# Side-chain changes in a minibinder against a DUF2283 protein

The target was a DUF2283 domain-containing protein from *Methanobacterium*.

Target sequence: MKQDYDYLTDSLFLYSDEEYRYKKSVRITADVILDFDQDDVPVALELLNASKILHVKKSSLNEPVGLDMQICVGEDTIKLEGIFFISIHKKEIPKSLNKETPNRTNLTASGAHFATA

Starting binder: SYDAILQSIRRVRYIVEKNDGISDAQRDEFVQVFAHARNLAYFLKGFGPNPGNAGLEKLLAEALVPVYDLAEKLLKEAQ

Predicted starting complex, target first:
């Protein structure tokens, strides 16, 4: 996955390395937004207030983050479970992010695994 | 540049997101308008400079208008 951190707004955008056709976004929580392609497959994740929800300094997000996250779009729920790996003082510190919301969309059941190389 | 466009619309979103007078439904509407423009900008950024991009650049220019217009409307209504 590719990533872009905007320090001024504290937003972290992680998106697929593969070309995709954006369809729609779903706000999972106030600060967590998931993007879907035309096949209803998750393709991008955006964190607002990223340093705050990951409990790190904004400056730590200027370095590339690692990600290992499973996304499940079920009939009743959309669920994100995973870990961000943040480089702090030359160590990778794991920060878990687990969120779910009722699926009030007409998205086809799907899933994705978001991982950095 | 596409990076300047992205920075501009992110600042607009930041201002909208920080306003407590904007409802969850209005924020959801803004998310869709913002993400459409953002994804066009990232798509064009991935191609780099190319004369064949004129159609997509026009679509991006059209998608940017509702980002600024909706943000202005929402901020005015929240006053």
């Amino acid at each position: 996955m590719k990533q872009d951190y905007d320090y001024l707004t504290d937003s972290l955008f992680l998106y697929s390395d593969e070309e995709y056709r954006y369809k729609k976004s779903v706000r999972i929580t106030a600060d967590v937004i998931l993007d879907f392609d035309q096949d209803d497959v998750p393709v991008a994740l955006e964190l607002l207030n990223a340093s705050k929800i990951l409990h790190v300094k904004k400056s730590s997000l200027n370095e590339p983050v690692g990600l290992d996250m499973q996304i499940c779009v079920g009939e009743d729920t959309i669920k994100l479970e995973g870990i961000f790996f943040i480089s702090i003082h030359k160590k990778e510190i794991p920060k878990s992010l687990n969120k779910e919301t009722p699926n009030r969309t007409n998205l086809t059941a799907s899933g994705a695994h978001f991982a950095t190389a | 540049s596409y990076d300047a466009i992205l920075q501009s619309i992110r600042r607009v979103r930041y201002i909208v997101e920080k306003n407590d007078g904007i409802s969850d439904a209005q924020r959801d509407e803004f998310v869709q308008v913002f993400a459409h423009a953002r994804n066009l900008a990232y798509f064009l950024k991935g191609f780099g400079p190319n004369p064949g991009n004129a159609g997509l650049e026009k679509l991006l220019a059209e998608a940017l208008v509702p980002v600024y217009d909706l943000a202005e409307k929402l901020l005015k209504e929240a006053q």

Nothing was measured in the laboratory; all structures and effects on binding were computed.

## R to A at position 10, R to P at position 38

This mutant was predicted to bind far worse than the starting binder, which remained the reference, the best design so far. Binder R10, in helix 1, had formed a salt bridge with target D4, while R38, in helix 2, had rested on target F13 and paired with D35 and E46. The mutant could not be placed reliably. The lost charges or proline's disruption of the helix may have been responsible.

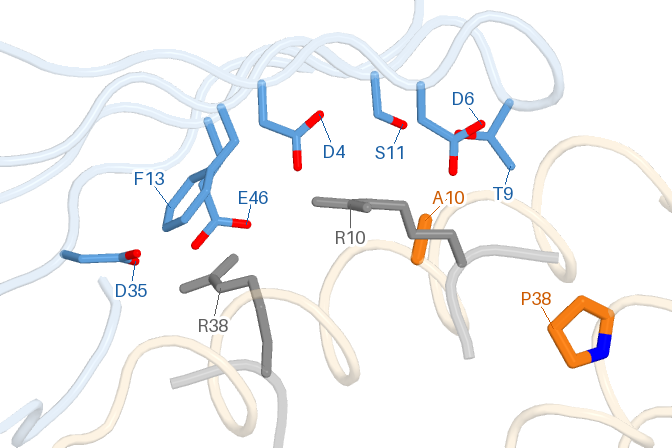
R to A at position 10 and R to P at position 38, with old side chains gray, new ones orange and target residues, including D4, D35 and E46, blue. These views use one predicted model apiece and draw its polar contacts as dashes; a bond that most other predictions lack is treated as absent in the text.

## F to D at position 47

Aspartate at this helix 2 position left the modelled interaction about the same and was not kept. Binder F47 had only grazed target E19, and D47 made no lasting contact. There was apparently little to lose, and an acid offered nothing to attract the glutamate.

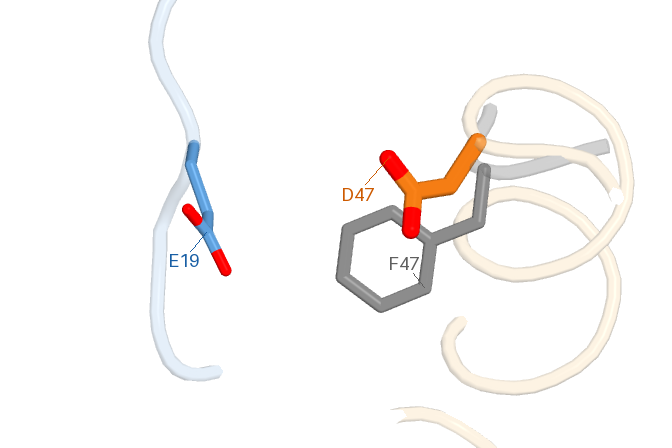
F to D at position 47, with target E19.

## R to Q at position 10, E to D at position 17

Together, these helix 1 changes underperformed in silico and were dropped. Neutral Q10 lost the salt bridge to target D4. The shorter D17 kept its charge but lost the bridge to target R27 and only brushed L48. Contacts gained elsewhere, including a bridge from binder D24 to target R27, evidently did not compensate. Either charge at position 10 or reach at position 17 could have mattered.

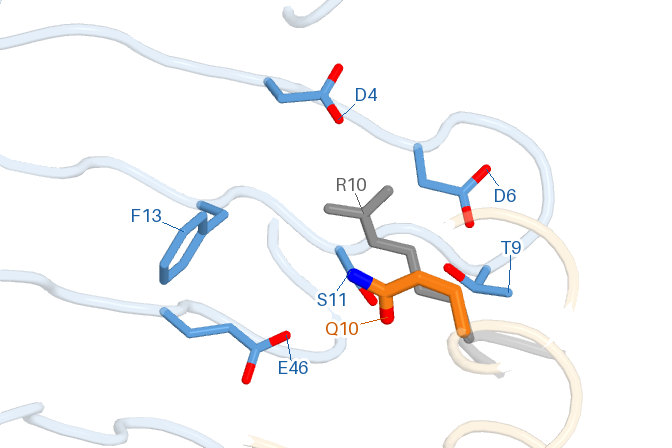
R to Q at position 10, with target residues including D4, D6 and E46.

## L to E at position 59

With glutamate at this helix 3 position, the modelled interaction got stronger, and the mutant became the reference. Neither side chain touched the target consistently, so direct contacts did not explain the gain. The effect may have been indirect: binder Q32 gained a hydrogen bond to target Y22, and binder H36 and N39 settled against target Y22 and Y20, respectively.

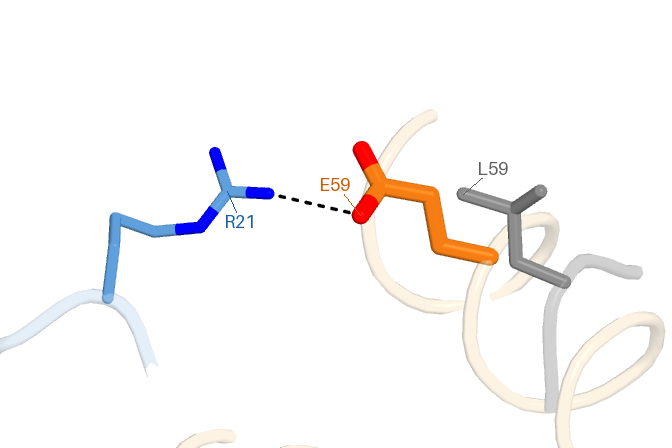
L to E at position 59, with target R21.

## R to Y at position 38

This single change was expected to reduce affinity sharply and was rejected. No dependable bound arrangement emerged. Tyrosine could in principle lie against target F13, but it lacked the positive charge that had paired with target D35 and E46. Those salt bridges therefore seemed central to holding helix 2 in place.

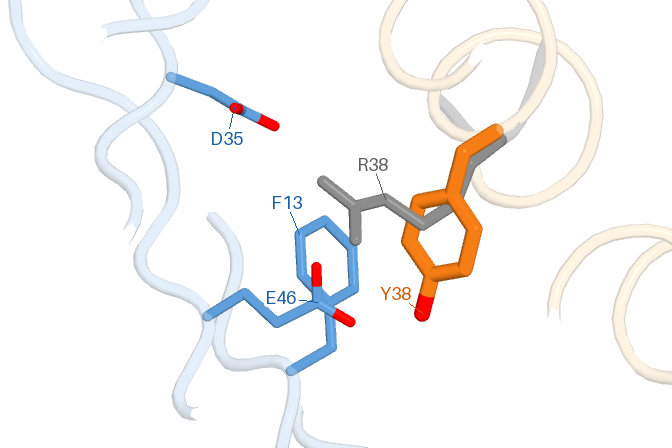
R to Y at position 38, laid onto the reference pose, with target F13, D35 and E46.

## A to I at position 35, K to R at position 45

The mutant carrying both helix 2 changes was predicted to bind worse and was set aside. Binder K45 had scarcely reached target D4, whereas R45 bridged to it and hydrogen-bonded to target Y15. I35 still lay against target Y22, but binder Q32 lost its contacts with target S25, and binder H36 left Y22. The branched isoleucine may have crowded this patch, although it was not tested alone.

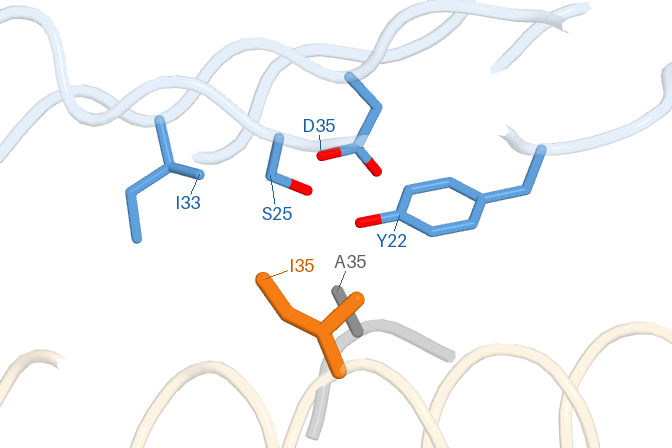
A to I at position 35, with target Y22, S25, I33 and D35.

## A to G at position 35, Y to V at position 42

Shrinking both residues made little difference to predicted binding, and the reference stood. G35 only skimmed target Y22, which also lost its hydrogen bond from binder Q32. Further along helix 2, Y42 had hydrogen-bonded to target D4 and covered D4, F13 and Y15; valine retained only the Y15 contact. The missing contacts appeared dispensable.

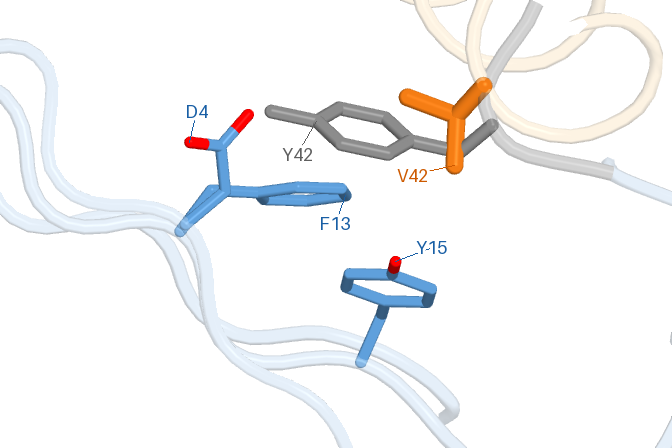
Y to V at position 42, with target D4, F13 and Y15.

## F to R at position 47

The arginine mutant outperformed the reference in silico and replaced it, carrying E59 forward too. Binder F47 had made only glancing contact with target K2 and D17, whereas R47 formed a salt bridge with E19 in a target loop. Since aspartate had brought no benefit here, the gain probably came from a long, positive side chain reaching that acid, rather than from removing the ring.

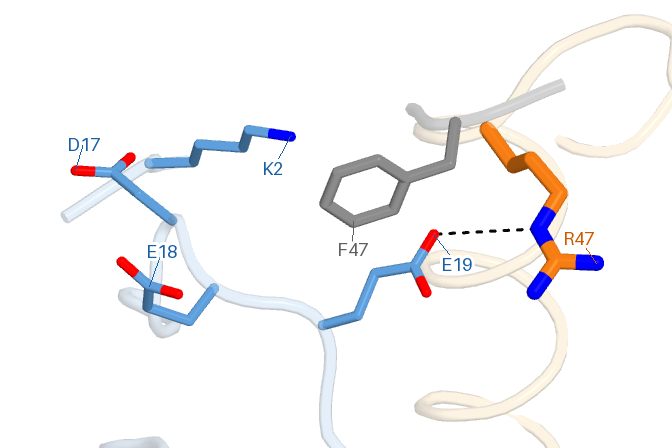
F to R at position 47, with target K2, D17, E18 and E19.

## H to V at position 36

Predicted affinity held steady with valine at this helix 2 position, and the change was not adopted. Both histidine and valine leaned on target Y22, suggesting that this contact did not depend on histidine's polar ring.

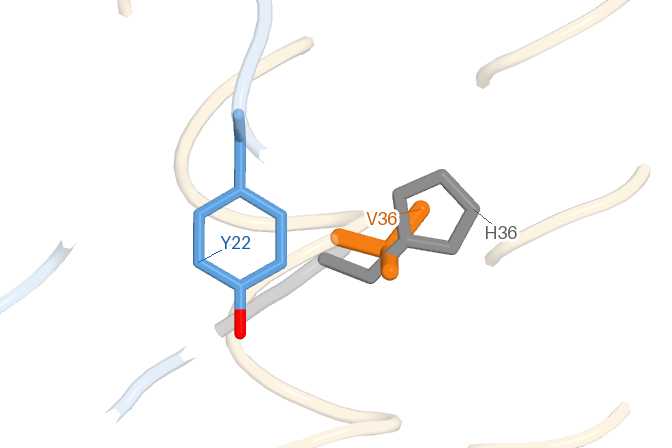
H to V at position 36, with target Y22.

## L to W at position 56

Tryptophan in helix 3 performed on a par with the reference in silico, so leucine stayed. Binder L56 had no persistent contact with the target, and even the much larger W56 only brushed target R21. The position seemed too peripheral for added bulk to help.

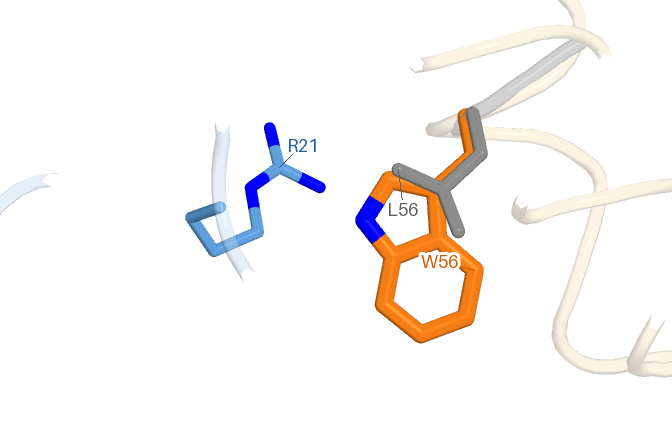
L to W at position 56, with target R21.

## F to R at position 43

This helix 2 change was expected to leave affinity much as it was and was not retained. Like phenylalanine, R43 lay against target E19, and it added a salt bridge to that residue. Binder R47 already paired with E19 in the reference, which may explain why another positive partner added so little.

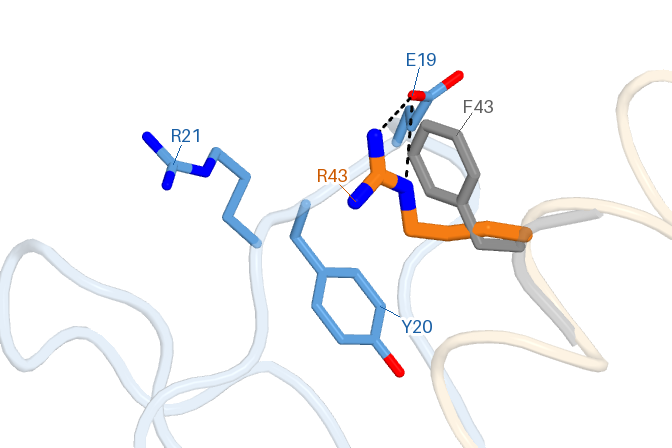
F to R at position 43, with target E19, Y20 and R21.

## D to T at position 28

The modelled interaction was essentially unchanged by threonine, and the reference kept aspartate. Binder D28, in helix 2, had formed a salt bridge with target R27, which T28 hardly reached. Binder E17 also paired with that arginine, perhaps making the bridge from D28 redundant.

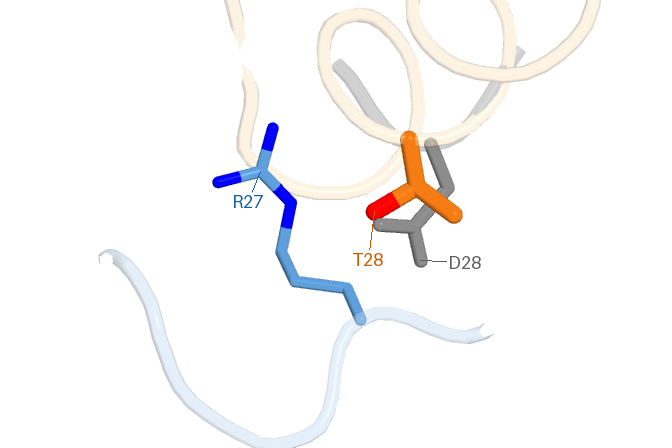
D to T at position 28, with target R27.

## D to Q at position 28, R to F at position 38

This mutant underperformed by a wide margin in silico and was discarded. The binder sat differently on the target, with Q28 making no stable contact. F38 lay against target Y20 and Y22 instead of arginine's partners F13, D35 and E46. Given the earlier single changes at both positions, losing R38 was the likelier cause.

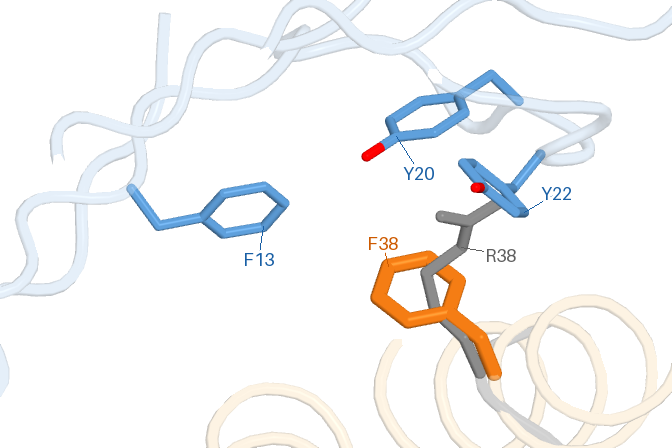
R to F at position 38, with the old binder laid onto the new pose beside target F13, Y20 and Y22.

## A to Q at position 35, F to V at position 43

The modelled interaction got weaker with this pair, and neither change was kept. V43 preserved the contact with target E19. Binder Q35 stayed against target Y22 and added hydrogen bonds to target D35 and E46, but binder R38 lost its bridge to D35. Glutamine may have competed for arginine's partners, though a cost from valine could not be excluded.

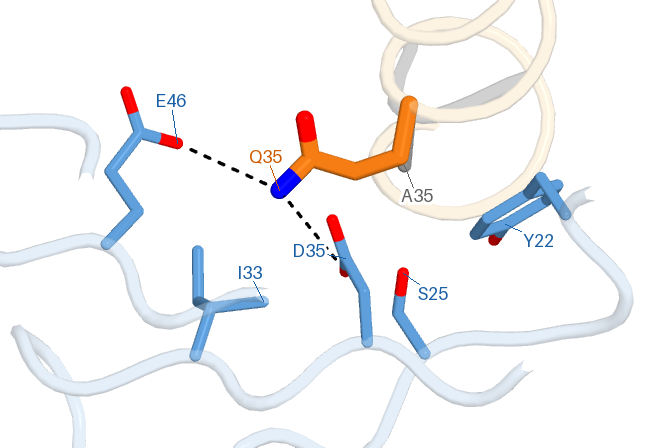
A to Q at position 35, with target residues including Y22, D35 and E46.

## H to Y at position 36, N to M at position 39

These helix 2 changes were expected to enhance affinity, and both joined E59 and R47 in the new reference. Y36 kept histidine's contact with target Y22. M39 gave up asparagine's hydrogen bonds to target Y20 and D35 but still lay against Y20 and Y22. Elsewhere, binder V31 shifted from target I33 to S25, and binder R13 approached the like-charged target R27. Larger, less polar side chains plausibly suited the target's loop tyrosines, but neither change could be credited alone.

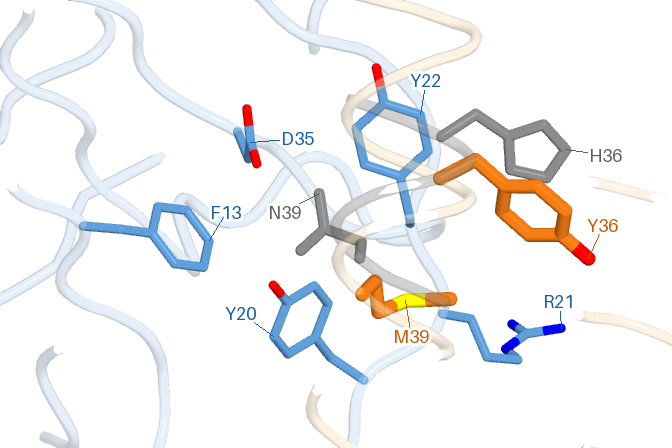
H to Y at position 36 and N to M at position 39, with target residues including Y20, Y22 and D35.

## F to L at position 43

The leucine mutant was predicted to bind about as well as the reference, which was retained. L43 kept phenylalanine's contact with target E19 but not with Y20. Among other shifts, binder E59 gained a salt bridge to target R21, and binder R13 lost both its contact with target L48 and its closeness to target R27. Gains and losses may have balanced.

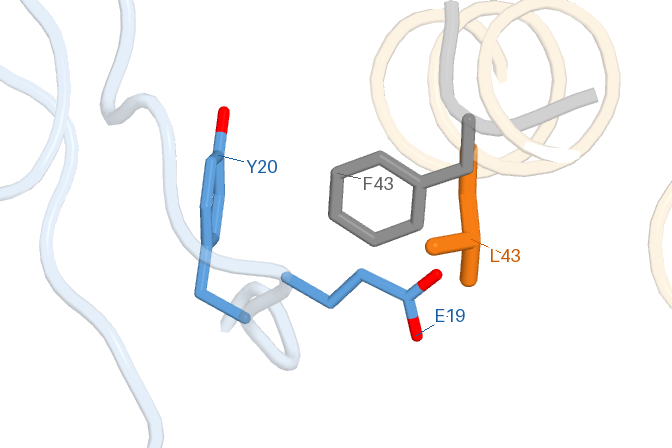
F to L at position 43, with target E19 and Y20.

## Y to Q at position 42

Glutamine roughly matched tyrosine in silico and was not carried forward. Q42 hydrogen-bonded to target D4 and Y15 and rested on Y15, but no longer covered F13. Binder R10 also lost a salt bridge to target D6. An aromatic ring appeared unnecessary over this part of the target's strands.

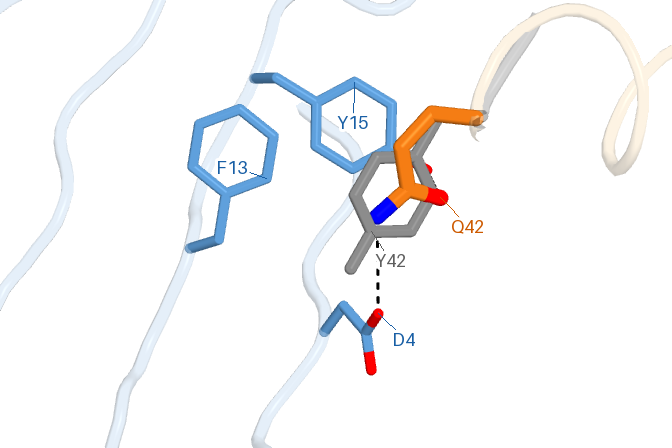
Y to Q at position 42, with target D4, F13 and Y15.

## R to E at position 38

Reversing this charge made the modelled interaction far weaker, and the reference stood. The mutant had no credible placement on the target. In the reference pose, glutamate would have faced target D35 and E46, presumably turning attraction into repulsion. The changes accumulated elsewhere did not make up for the missing arginine.

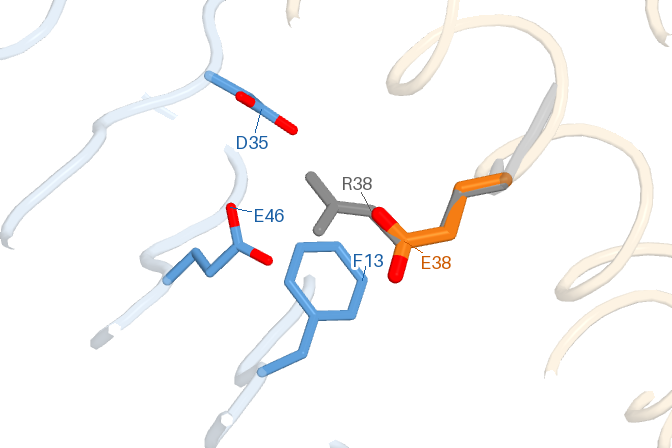
R to E at position 38, laid onto the reference pose, with target F13, D35 and E46.

## Y to V at position 42

Tested alone, valine had no clear effect on predicted affinity and was not adopted. V42 again touched target Y15 while giving up D4 and F13, and binder R10 lost its bridge to target D6. Together with the glutamine mutant, this suggested that a residue could make extensive contacts and still be replaceable.

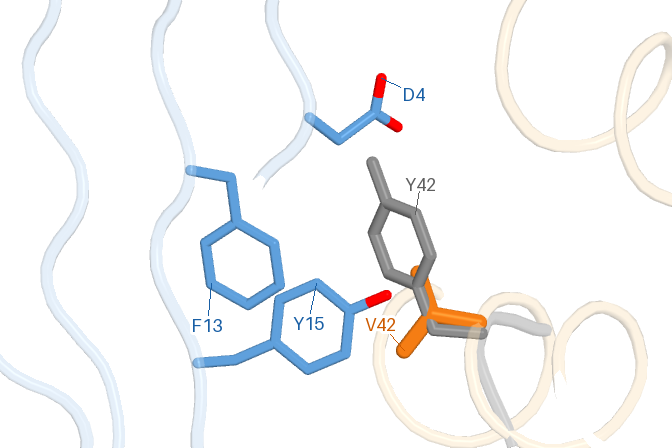
Y to V at position 42, with target D4, F13 and Y15.

## The resulting binder and what the predictions favored

The best design combined H to Y at position 36, N to M at position 39, F to R at position 47 and L to E at position 59. It was predicted to bind far better than the start, with a confidently modelled interface.

Final binder: SYDAILQSIRRVRYIVEKNDGISDAQRDEFVQVFAYARMLAYFLKGRGPNPGNAGLEKELAEALVPVYDLAEKLLKEAQ

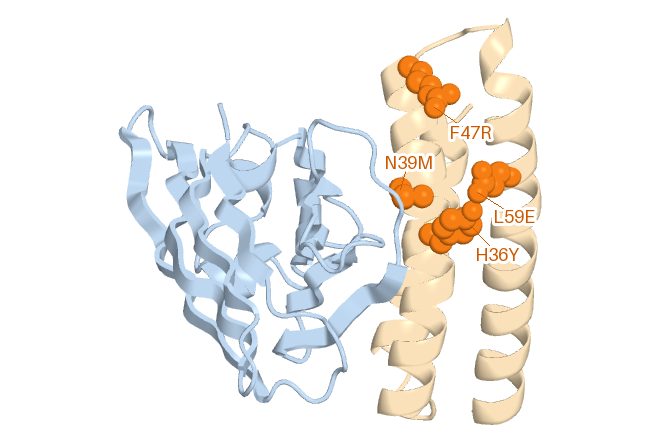
The whole final complex, with the target pale blue, the binder pale orange and side chains that differ from the start as orange spheres.

Above all, the predictions favored arginine at binder position 38, lying on target F13 and pairing with D35 and E46. In helix 1, they favored keeping R10 and E17 opposite target D4 and R27, respectively, although neither was changed alone.

Along the target loop, they favored arginine at binder position 47 to reach E19, and tyrosine at 36 with methionine at 39 to cover the Y20 and Y22 patch. Glutamate was preferred to leucine at position 59, with no direct contact to explain it. Binder positions 28, 42, 43 and 56 tolerated the single changes tried.

The predictions argued most strongly against replacing binder R38, whether with an aromatic or an acidic residue. More tentatively, they favored a small residue at position 35, since both double mutants that enlarged it underperformed in silico. Each added polar contacts while disturbing existing ones, a trade that seemed best avoided on this target.